The target is a WYL domain-containing protein from Paenibacillus.

Target sequence: MIQNYIGRTVQIIYNDRNRKISIRTIEVRAVRDSKVKAFCLDANAPRTFNIEQIIDVELVKQRAG

Starting antibody Fv, numbered sequentially along each chain: VH: QVQLVQSGAEVKKPGASVKVSCKASGYTFDDPTINWVRQAPRQGLEWMGMINLFTNETRYAQKFKDRVTMTRDTSTSTVYMELSSLRSEDTAVYYCARDDWWDNGDLLSYWGQGTLVTVSS VL: DIVMTQTPLSLSVTPGQPASISCRSSESLVDDDGNNYLYWYLHKPGQPPQLLIYLASDRASGVPDRFSGSGSGTDFTLKISRVEAEDVGVYYCMQYIEQPITFGGGTKVEIK

Here is the predicted structure of the unmutated complex.
Amino acid sequence: MIQNYIGRTVQIIYNDRNRKISIRTIEVRAVRDSKVKAFCLDANAPRTFNIEQIIDVELVKQRAG
Amino acid sequence: QVQLVQSGAEVKKPGASVKVSCKASGYTFDDPTINWVRQAPRQGLEWMGMINLFTNETRYAQKFKDRVTMTRDTSTSTVYMELSSLRSEDTAVYYCARDDWWDNGDLLSYWGQGTLVTVSS
Amino acid sequence: DIVMTQTPLSLSVTPGQPASISCRSSESLVDDDGNNYLYWYLHKPGQPPQLLIYLASDRASGVPDRFSGSGSGTDFTLKISRVEAEDVGVYYCMQYIEQPITFGGGTKVEIK
Repeated sequence: MIQNYIGRTVQIIYNDRNRKISIRTIEVRAVRDSKVKAFCLDANAPRTFNIEQIIDVELVKQRAG
Repeated sequence: QVQLVQSGAEVKKPGASVKVSCKASGYTFDDPTINWVRQAPRQGLEWMGMINLFTNETRYAQKFKDRVTMTRDTSTSTVYMELSSLRSEDTAVYYCARDDWWDNGDLLSYWGQGTLVTVSS
Repeated sequence: DIVMTQTPLSLSVTPGQPASISCRSSESLVDDDGNNYLYWYLHKPGQPPQLLIYLASDRASGVPDRFSGSGSGTDFTLKISRVEAEDVGVYYCMQYIEQPITFGGGTKVEIK
């Protein structure tokens, strides 16, 4: 559940409304009403994602010091 | 209720620095990102940058990158914006602002009261 | 940087009459899912800016339904169906499809 990653940085596999698959690196801010509000590192801006369009989620490991 | 309270007005000479504080209270959110926006006399609103209170990540508008530093004190839920090498053009009201995680709005939903910084010779 | 252009620069409105403010962006503000990252703020004298409309058309909490936003892509409009004395101030559009955040130049609304 993406809700378990609020406050974390994750990679998602996302299927947009045009059926195009992409990998997005996001900082999850809030989850509500089947939507995710996040800061998208690829866009360098906030984004809203539809939960039903998230195919997979993986926690991003911290970089070695 | 979320409140952002800023430090008081400042008068500075050209070449000096100013450090404006913004204390957040009454919130229970997961991503305390604070943005800074200023408004010079007879001008519009201008975004300066942002800082994340938990991660200490900062992002600055290119115009201010070499002169602005944003820092945090998590024990007091306070962020600071320091602008160095002040010029008369930096005379403005400086605002801190944050997002609303509860979907009562969206980006930059809560604003501090503003801090007037006057740079005069 | 994305340039935001507002028109008109000012409006003088009789109370109870409608007002319309245009905002145009130099680049599209729509993402791959059709969300428009366009926001409207009201800056009243002596107060901080107040969010009115987010994502082009959604009213922020506590904002009266006389305020409505519309548009997509690069052309956006804020409408006030019946202007009241409390609506006086400078209206700004803002984009956050990408950093840096940029604002329109503002539209001053006055009561005549």

All structures and binding outcomes here come from computation, not from experiment.

Step 1 tries VL Tyr37Ser, which is predicted to be deleterious. In CDR-L1, the tyrosine rests against target Arg47 and hydrogen bonds to the backbone of target Thr48. The variant cannot be placed reliably on the target, perhaps because serine is too short to do either job. The starting Fv remains the working design.

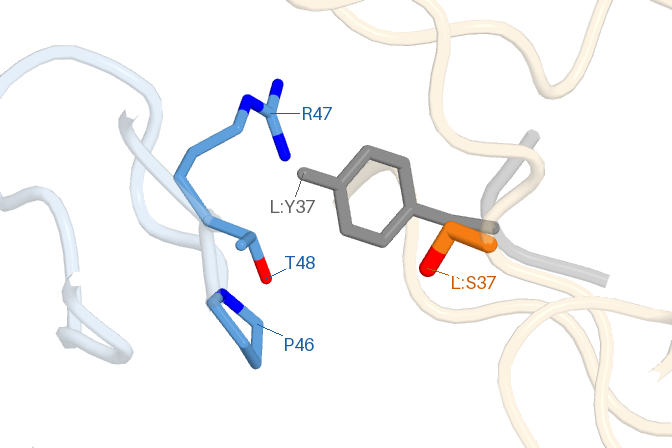
VL Tyr37Ser beside target Pro46, Arg47 and Thr48, with the old side chain in gray, the new one in orange and the target's residues in blue. These views use one predicted model apiece and draw its polar contacts as dashes; a bond that most other predictions lack is treated as absent in the text.

In step 2, VL Gly34Glu makes the modelled interaction weaker. The CDR-L1 glycine only grazes target Arg17, whereas glutamate forms a salt bridge with it. That pairing looks favorable, so the contacts do not explain the loss. Glycine stays.

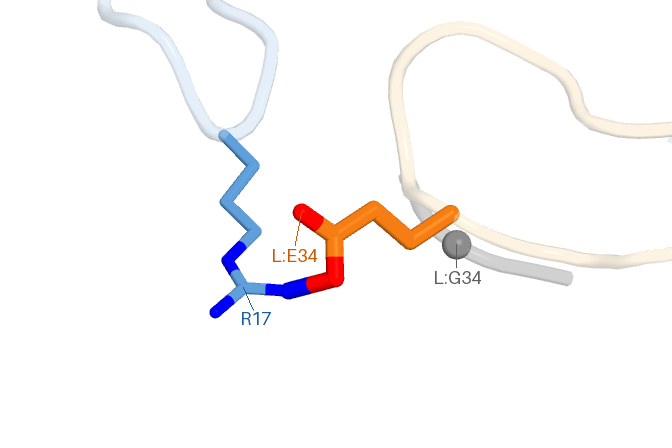
VL Gly34Glu next to target Arg17.

Step 3 combines VH Asp30Ala with VH Trp101Gln and is predicted to be neutral. In CDR-H1, alanine packs against target Arg29, which the aspartate hardly reached. In CDR-H3, glutamine gives up most of the tryptophan's packing on target Arg29 and Ala30. A gain may be offsetting a loss, and neither substitution is kept.

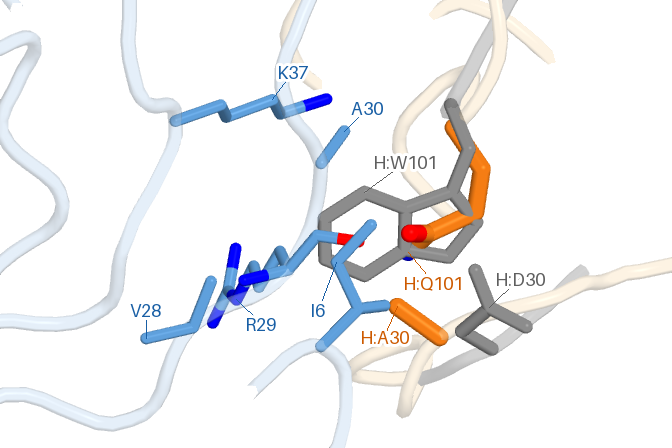
VH Asp30Ala and VH Trp101Gln around target Arg29, Ala30 and Lys37.

With VH Trp101Lys in step 4, the modelled interface deteriorates. The ring's packing on target Arg29 and Ala30 gives way to a glancing contact with target Lys37, and the pose shifts. VH Arg59 trades its hydrogen bond to target Asn44 for a salt bridge to target Glu27, and VH Trp102 settles against target Arg32 and Lys37. Meanwhile VH Asp106 loses its salt bridge to that lysine, and VL Asp33 its packing on target Tyr14. A positive charge probably suits this basic patch poorly, and the substitution is dropped.

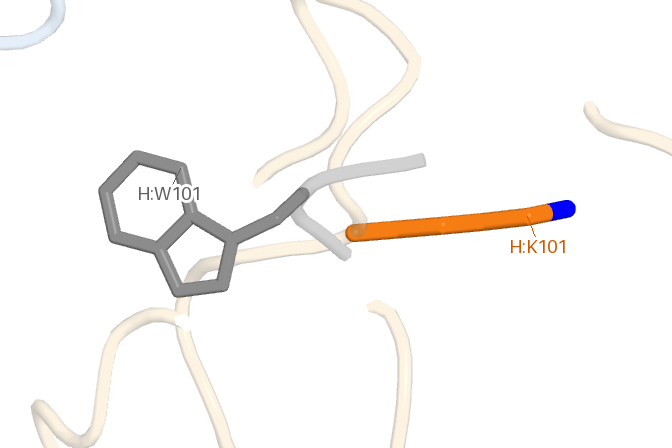
VH Trp101Lys, with the old binder laid onto the new pose and no target residue near enough to draw.

Step 5, VH Asp103Gln with VL Asp33Tyr, gives a much poorer predicted binder. In the working design, the backbone of VH Asp103 hydrogen bonds to target Arg32, while VL Asp33 bonds to the target's Tyr14, Gln53 and Arg17 backbone. The variant has no dependable pose and is discarded. A bulky ring may disrupt the CDR-L1 polar network, but the two effects are not separated.

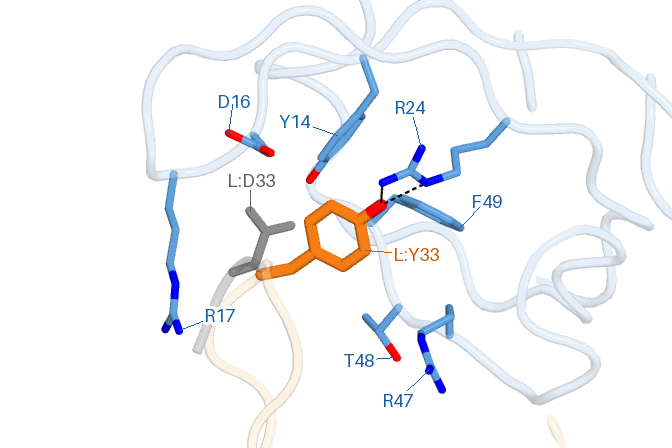
VL Asp33Tyr among target residues including Tyr14, Asp16, Arg17 and Arg24.

In step 6, VL Glu98His in CDR-L3 is predicted to diminish binding. Glutamate brushes target Ala45, and histidine makes similarly faint contact with target Ala43, Asn44 and Ala45. Elsewhere, VH Trp102 gains packing on target Arg32 and VL Gln99 gains a main-chain hydrogen bond with target Asn44, but VL Tyr37 loses its bond to the target Thr48 backbone. That loss may outweigh the gains, and glutamate is retained.

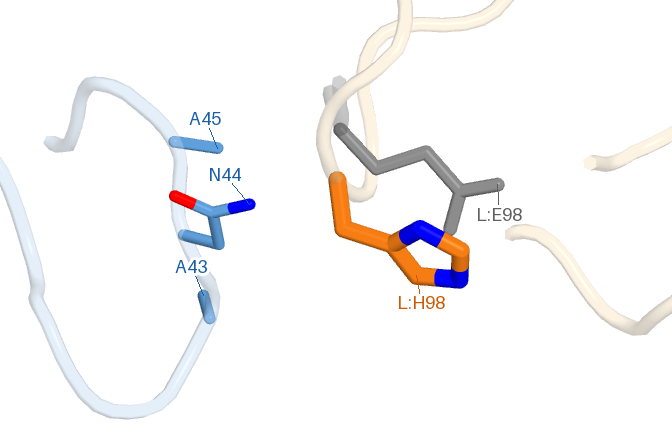
VL Glu98His near target Ala43, Asn44 and Ala45.

Step 7 introduces VH Trp101Glu and VH Trp102Glu, and the modelled interaction gets far weaker. The first tryptophan lies on target Arg29 and Ala30, while the second only skims target Arg32. With both replaced, the binding geometry is uncertain. Complementary charge alone apparently cannot stand in for ring packing here, and the pair is set aside.

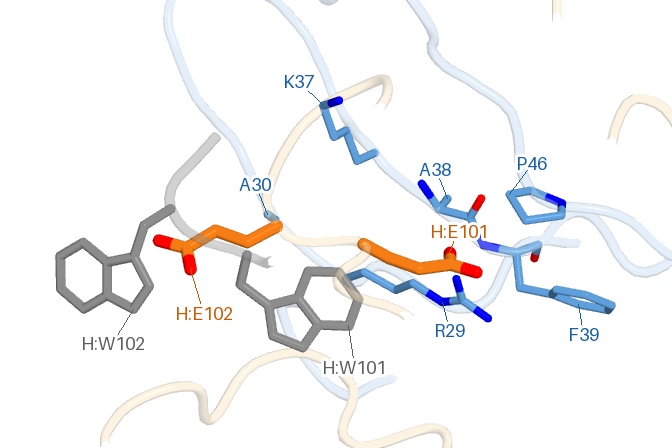
VH Trp101Glu and VH Trp102Glu laid onto the earlier design's pose, near target Arg29, Ala30, Lys37 and Phe39.

Step 8 tries VL Ile97Tyr, which is predicted to be beneficial. This CDR-L3 position keeps its backbone hydrogen bond to target Arg47, and the new side chain also packs against that arginine. An aromatic ring offers a broad face to arginine's long chain and flat charged group, which plausibly explains the gain. The variant becomes the working design.

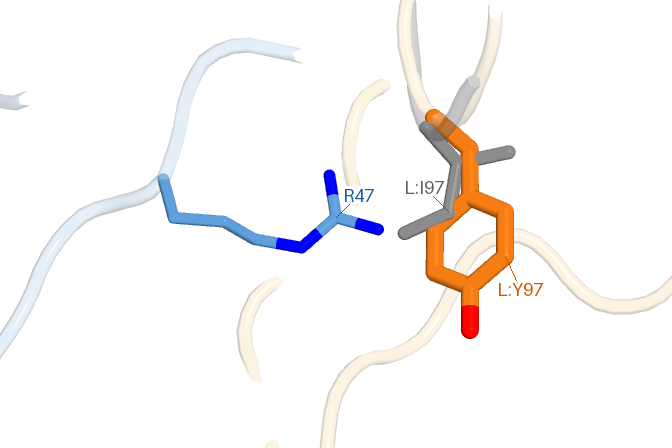
VL Ile97Tyr beside target Arg47.

With VL Tyr97Val in step 9, the modelled interface deteriorates sharply. The backbone bond to target Arg47 survives, but the packing goes, and VL Asn35 loses a hydrogen bond to the target Thr48 backbone. Like isoleucine, valine seems unable to cover the arginine as a ring does. Tyrosine stays.

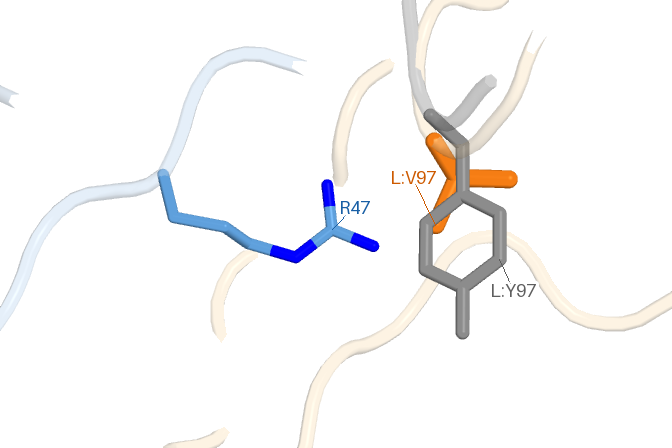
VL Tyr97Val beside target Arg47.

In step 10, VH Trp102Tyr is predicted to boost binding. In the current working design, the tryptophan packs on target Ala30 and bonds through its backbone to target Arg32. Tyrosine keeps the packing without that bond, so the contacts do not account for the gain, though a smaller side chain may fit more easily. The substitution is carried forward.

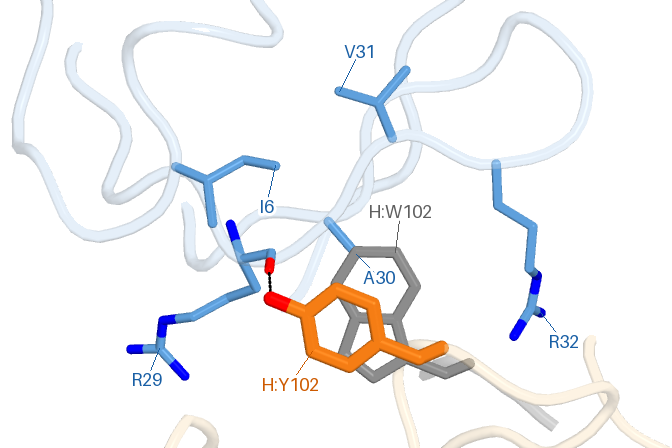
VH Trp102Tyr near target Ile6, Ala30, Val31 and Arg32.

Step 11 pairs VH Asp100Glu with VL Tyr37Val and is predicted to be strongly deleterious. The CDR-H3 aspartate has no consistent target contact, whereas the tyrosine engages target Arg47 and the Thr48 backbone. No reliable pose emerges, and both substitutions are dropped. Given step 1, losing the tyrosine is the likelier cause, although the glutamate may contribute.

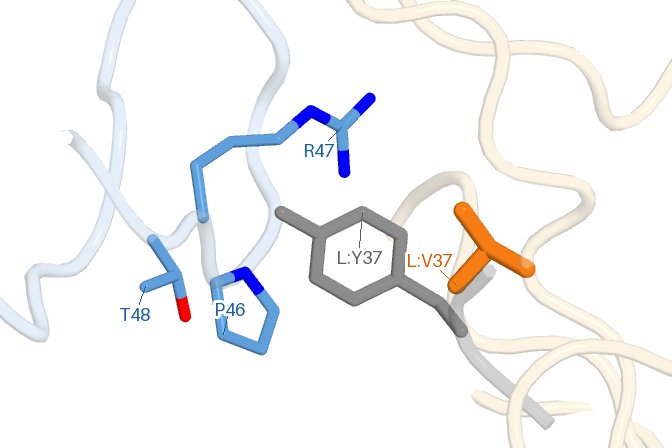
VL Tyr37Val alongside target Pro46, Arg47 and Thr48.

Step 12 makes VH Trp101Tyr and VL Gln99Asp together, and the modelled interface improves. Tyrosine preserves what the tryptophan now does, packing against target Arg29, Ala30 and Lys37 and bonding through its backbone to target Arg32. In CDR-L3, aspartate loses the glutamine's hydrogen bond to target Asn44, while VL Asp33 gains packing on target Asp16. These changes offer no clear explanation, and neither substitution can be credited alone. Both enter the working design.

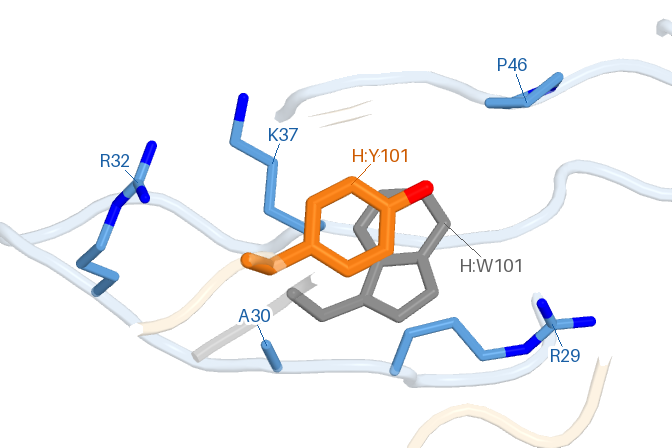
VH Trp101Tyr among target Arg29, Ala30, Arg32 and Lys37.

In step 13, VH Arg59Leu leaves predicted binding about the same. The CDR-H2 arginine lies against target Phe39 and hydrogen bonds to target Asn44, whereas leucine scarcely reaches the asparagine. VL Asp99 picks up a hydrogen bond to that same residue, which may compensate. Arginine is retained.

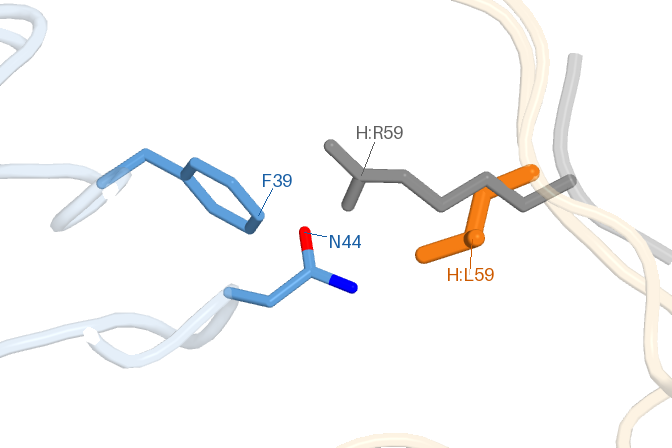
VH Arg59Leu near target Phe39 and Asn44.

Step 14, VH Tyr102Trp with VL Tyr97Leu, yields a poorer predicted binder. Tryptophan spreads over target Ile6, Ala30 and Val31 but lacks the hydrogen bond that the tyrosine now makes to the Val31 backbone. Leucine keeps the backbone bond to target Arg47 and loses the packing, although VL Asp31 comes to rest on that arginine. Packing also lapses between VH Tyr101 and target Ala30, and between VL Asp33 and target Asp16. Steps 8 to 10 suggest that both substitutions cost something, and neither is kept.

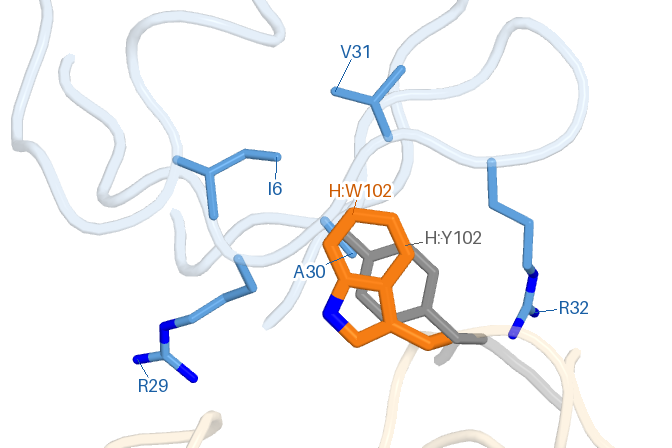
VH Tyr102Trp beside target Ile6, Ala30 and Val31.

Step 15 combines VL Asp32Glu and VL Asp33Tyr, which is predicted to diminish binding greatly. Glutamate keeps the salt bridge to target Arg24 and no longer presses against the like-charged target Asp16. Tyrosine packs on target Tyr14, Asp16 and Phe49 and bonds to target Ser22 and Arg24, but forfeits the hydrogen bonds to the target's Tyr14, Gln53 and Arg17 backbone. As in step 5, the original network may be hard to replace, though VL Asp33Tyr is not tested alone. Both aspartates stay.

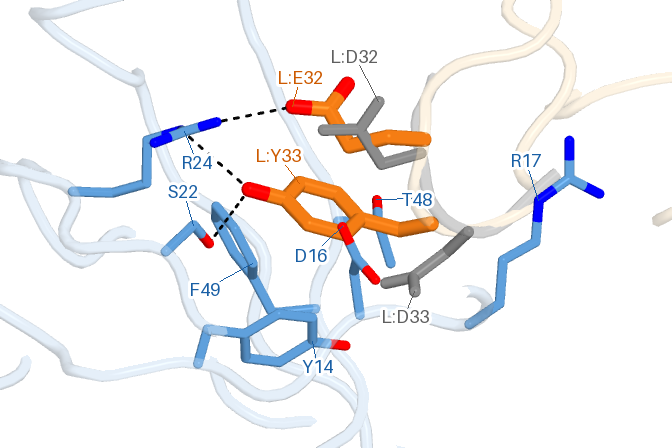
VL Asp32Glu and VL Asp33Tyr among target Tyr14, Asp16, Arg17, Ser22, Arg24 and Phe49.

With VL Tyr96Ile in step 16, the modelled interaction gets much weaker. The CDR-L3 tyrosine covers target Ala45 and Pro46, while isoleucine reaches only the proline. Contacts also disappear between VH Tyr102 and target Ala30, VH Gly105 and target Arg32, and VL Asp33 and target Asp16. The ring may therefore help seat both chains, and it is retained.

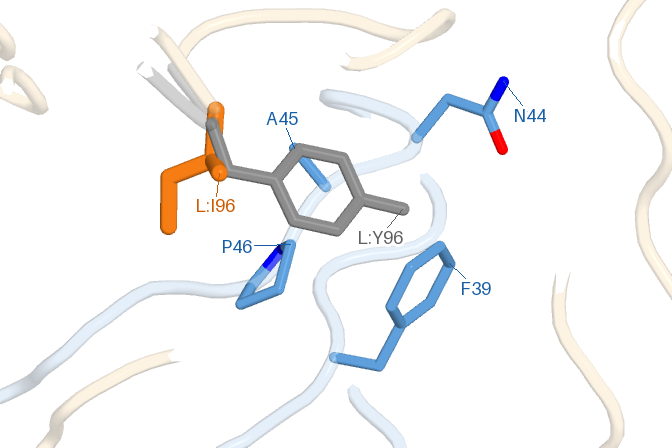
VL Tyr96Ile near target Phe39, Asn44, Ala45 and Pro46.

Step 17 tries VH Tyr102Asp, which is predicted to be neutral. Packing on target Ala30 and the bond to the target Val31 backbone give way to a faint contact with target Arg32. The contacts do not explain this tolerance, though a negative charge near basic residues might offset the loss. The working design keeps tyrosine.

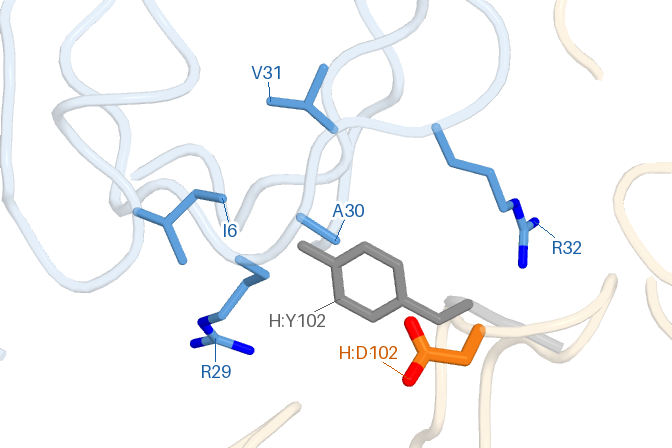
VH Tyr102Asp near target Ala30, Val31 and Arg32.

The best design overall carries VH Trp101Tyr, VH Trp102Tyr, VL Ile97Tyr and VL Gln99Asp. It is a far better predicted binder than the starting Fv, and its interface is modelled with confidence.

Final sequence: VH: QVQLVQSGAEVKKPGASVKVSCKASGYTFDDPTINWVRQAPRQGLEWMGMINLFTNETRYAQKFKDRVTMTRDTSTSTVYMELSSLRSEDTAVYYCARDDYYDNGDLLSYWGQGTLVTVSS VL: DIVMTQTPLSLSVTPGQPASISCRSSESLVDDDGNNYLYWYLHKPGQPPQLLIYLASDRASGVPDRFSGSGSGTDFTLKISRVEAEDVGVYYCMQYYEDPITFGGGTKVEIK

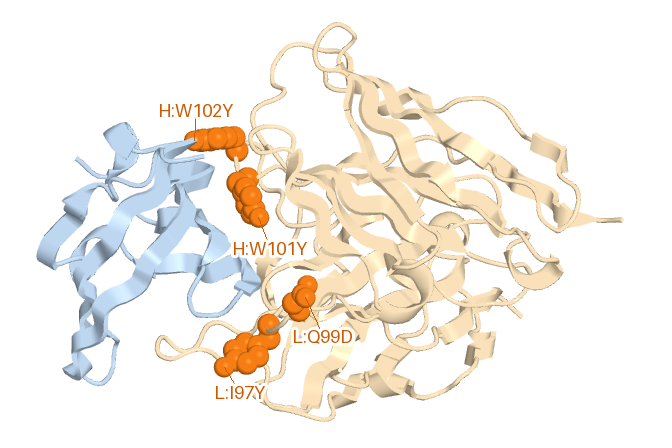
The whole final complex, with the target in pale blue, the binder in pale orange and the side chains that differ from the start as orange spheres.

Against this target, the predictions favor aromatic cover for the strand from Ala45 to Thr48. VL Tyr96 lies over target Ala45 and Pro46, VL Tyr97 and VL Tyr37 pack on target Arg47, and VL Tyr37 and VL Asn35 bond to the target Thr48 backbone. At VH 101 they favor an uncharged side chain against target Arg29, Ala30 and Lys37, with tyrosine in the best design and glutamine tolerated alongside VH Asp30Ala. VH 102 is more permissive, as tyrosine beats tryptophan and aspartate roughly matches tyrosine. VH 59 accepts arginine or leucine.

Around this core, the modelled interface pairs acids with the target's basic residues: VH Asp31 with Arg29, VH Asp106 with Lys37 and VL Asp32 with Arg24. VL Asp33 appears best left small and polar. The predictions argue against small or aliphatic replacements for those VL tyrosines, lysine at VH 101, paired glutamates at VH 101 and 102, histidine at VL 98, and glutamate at VL 34 despite its added salt bridge.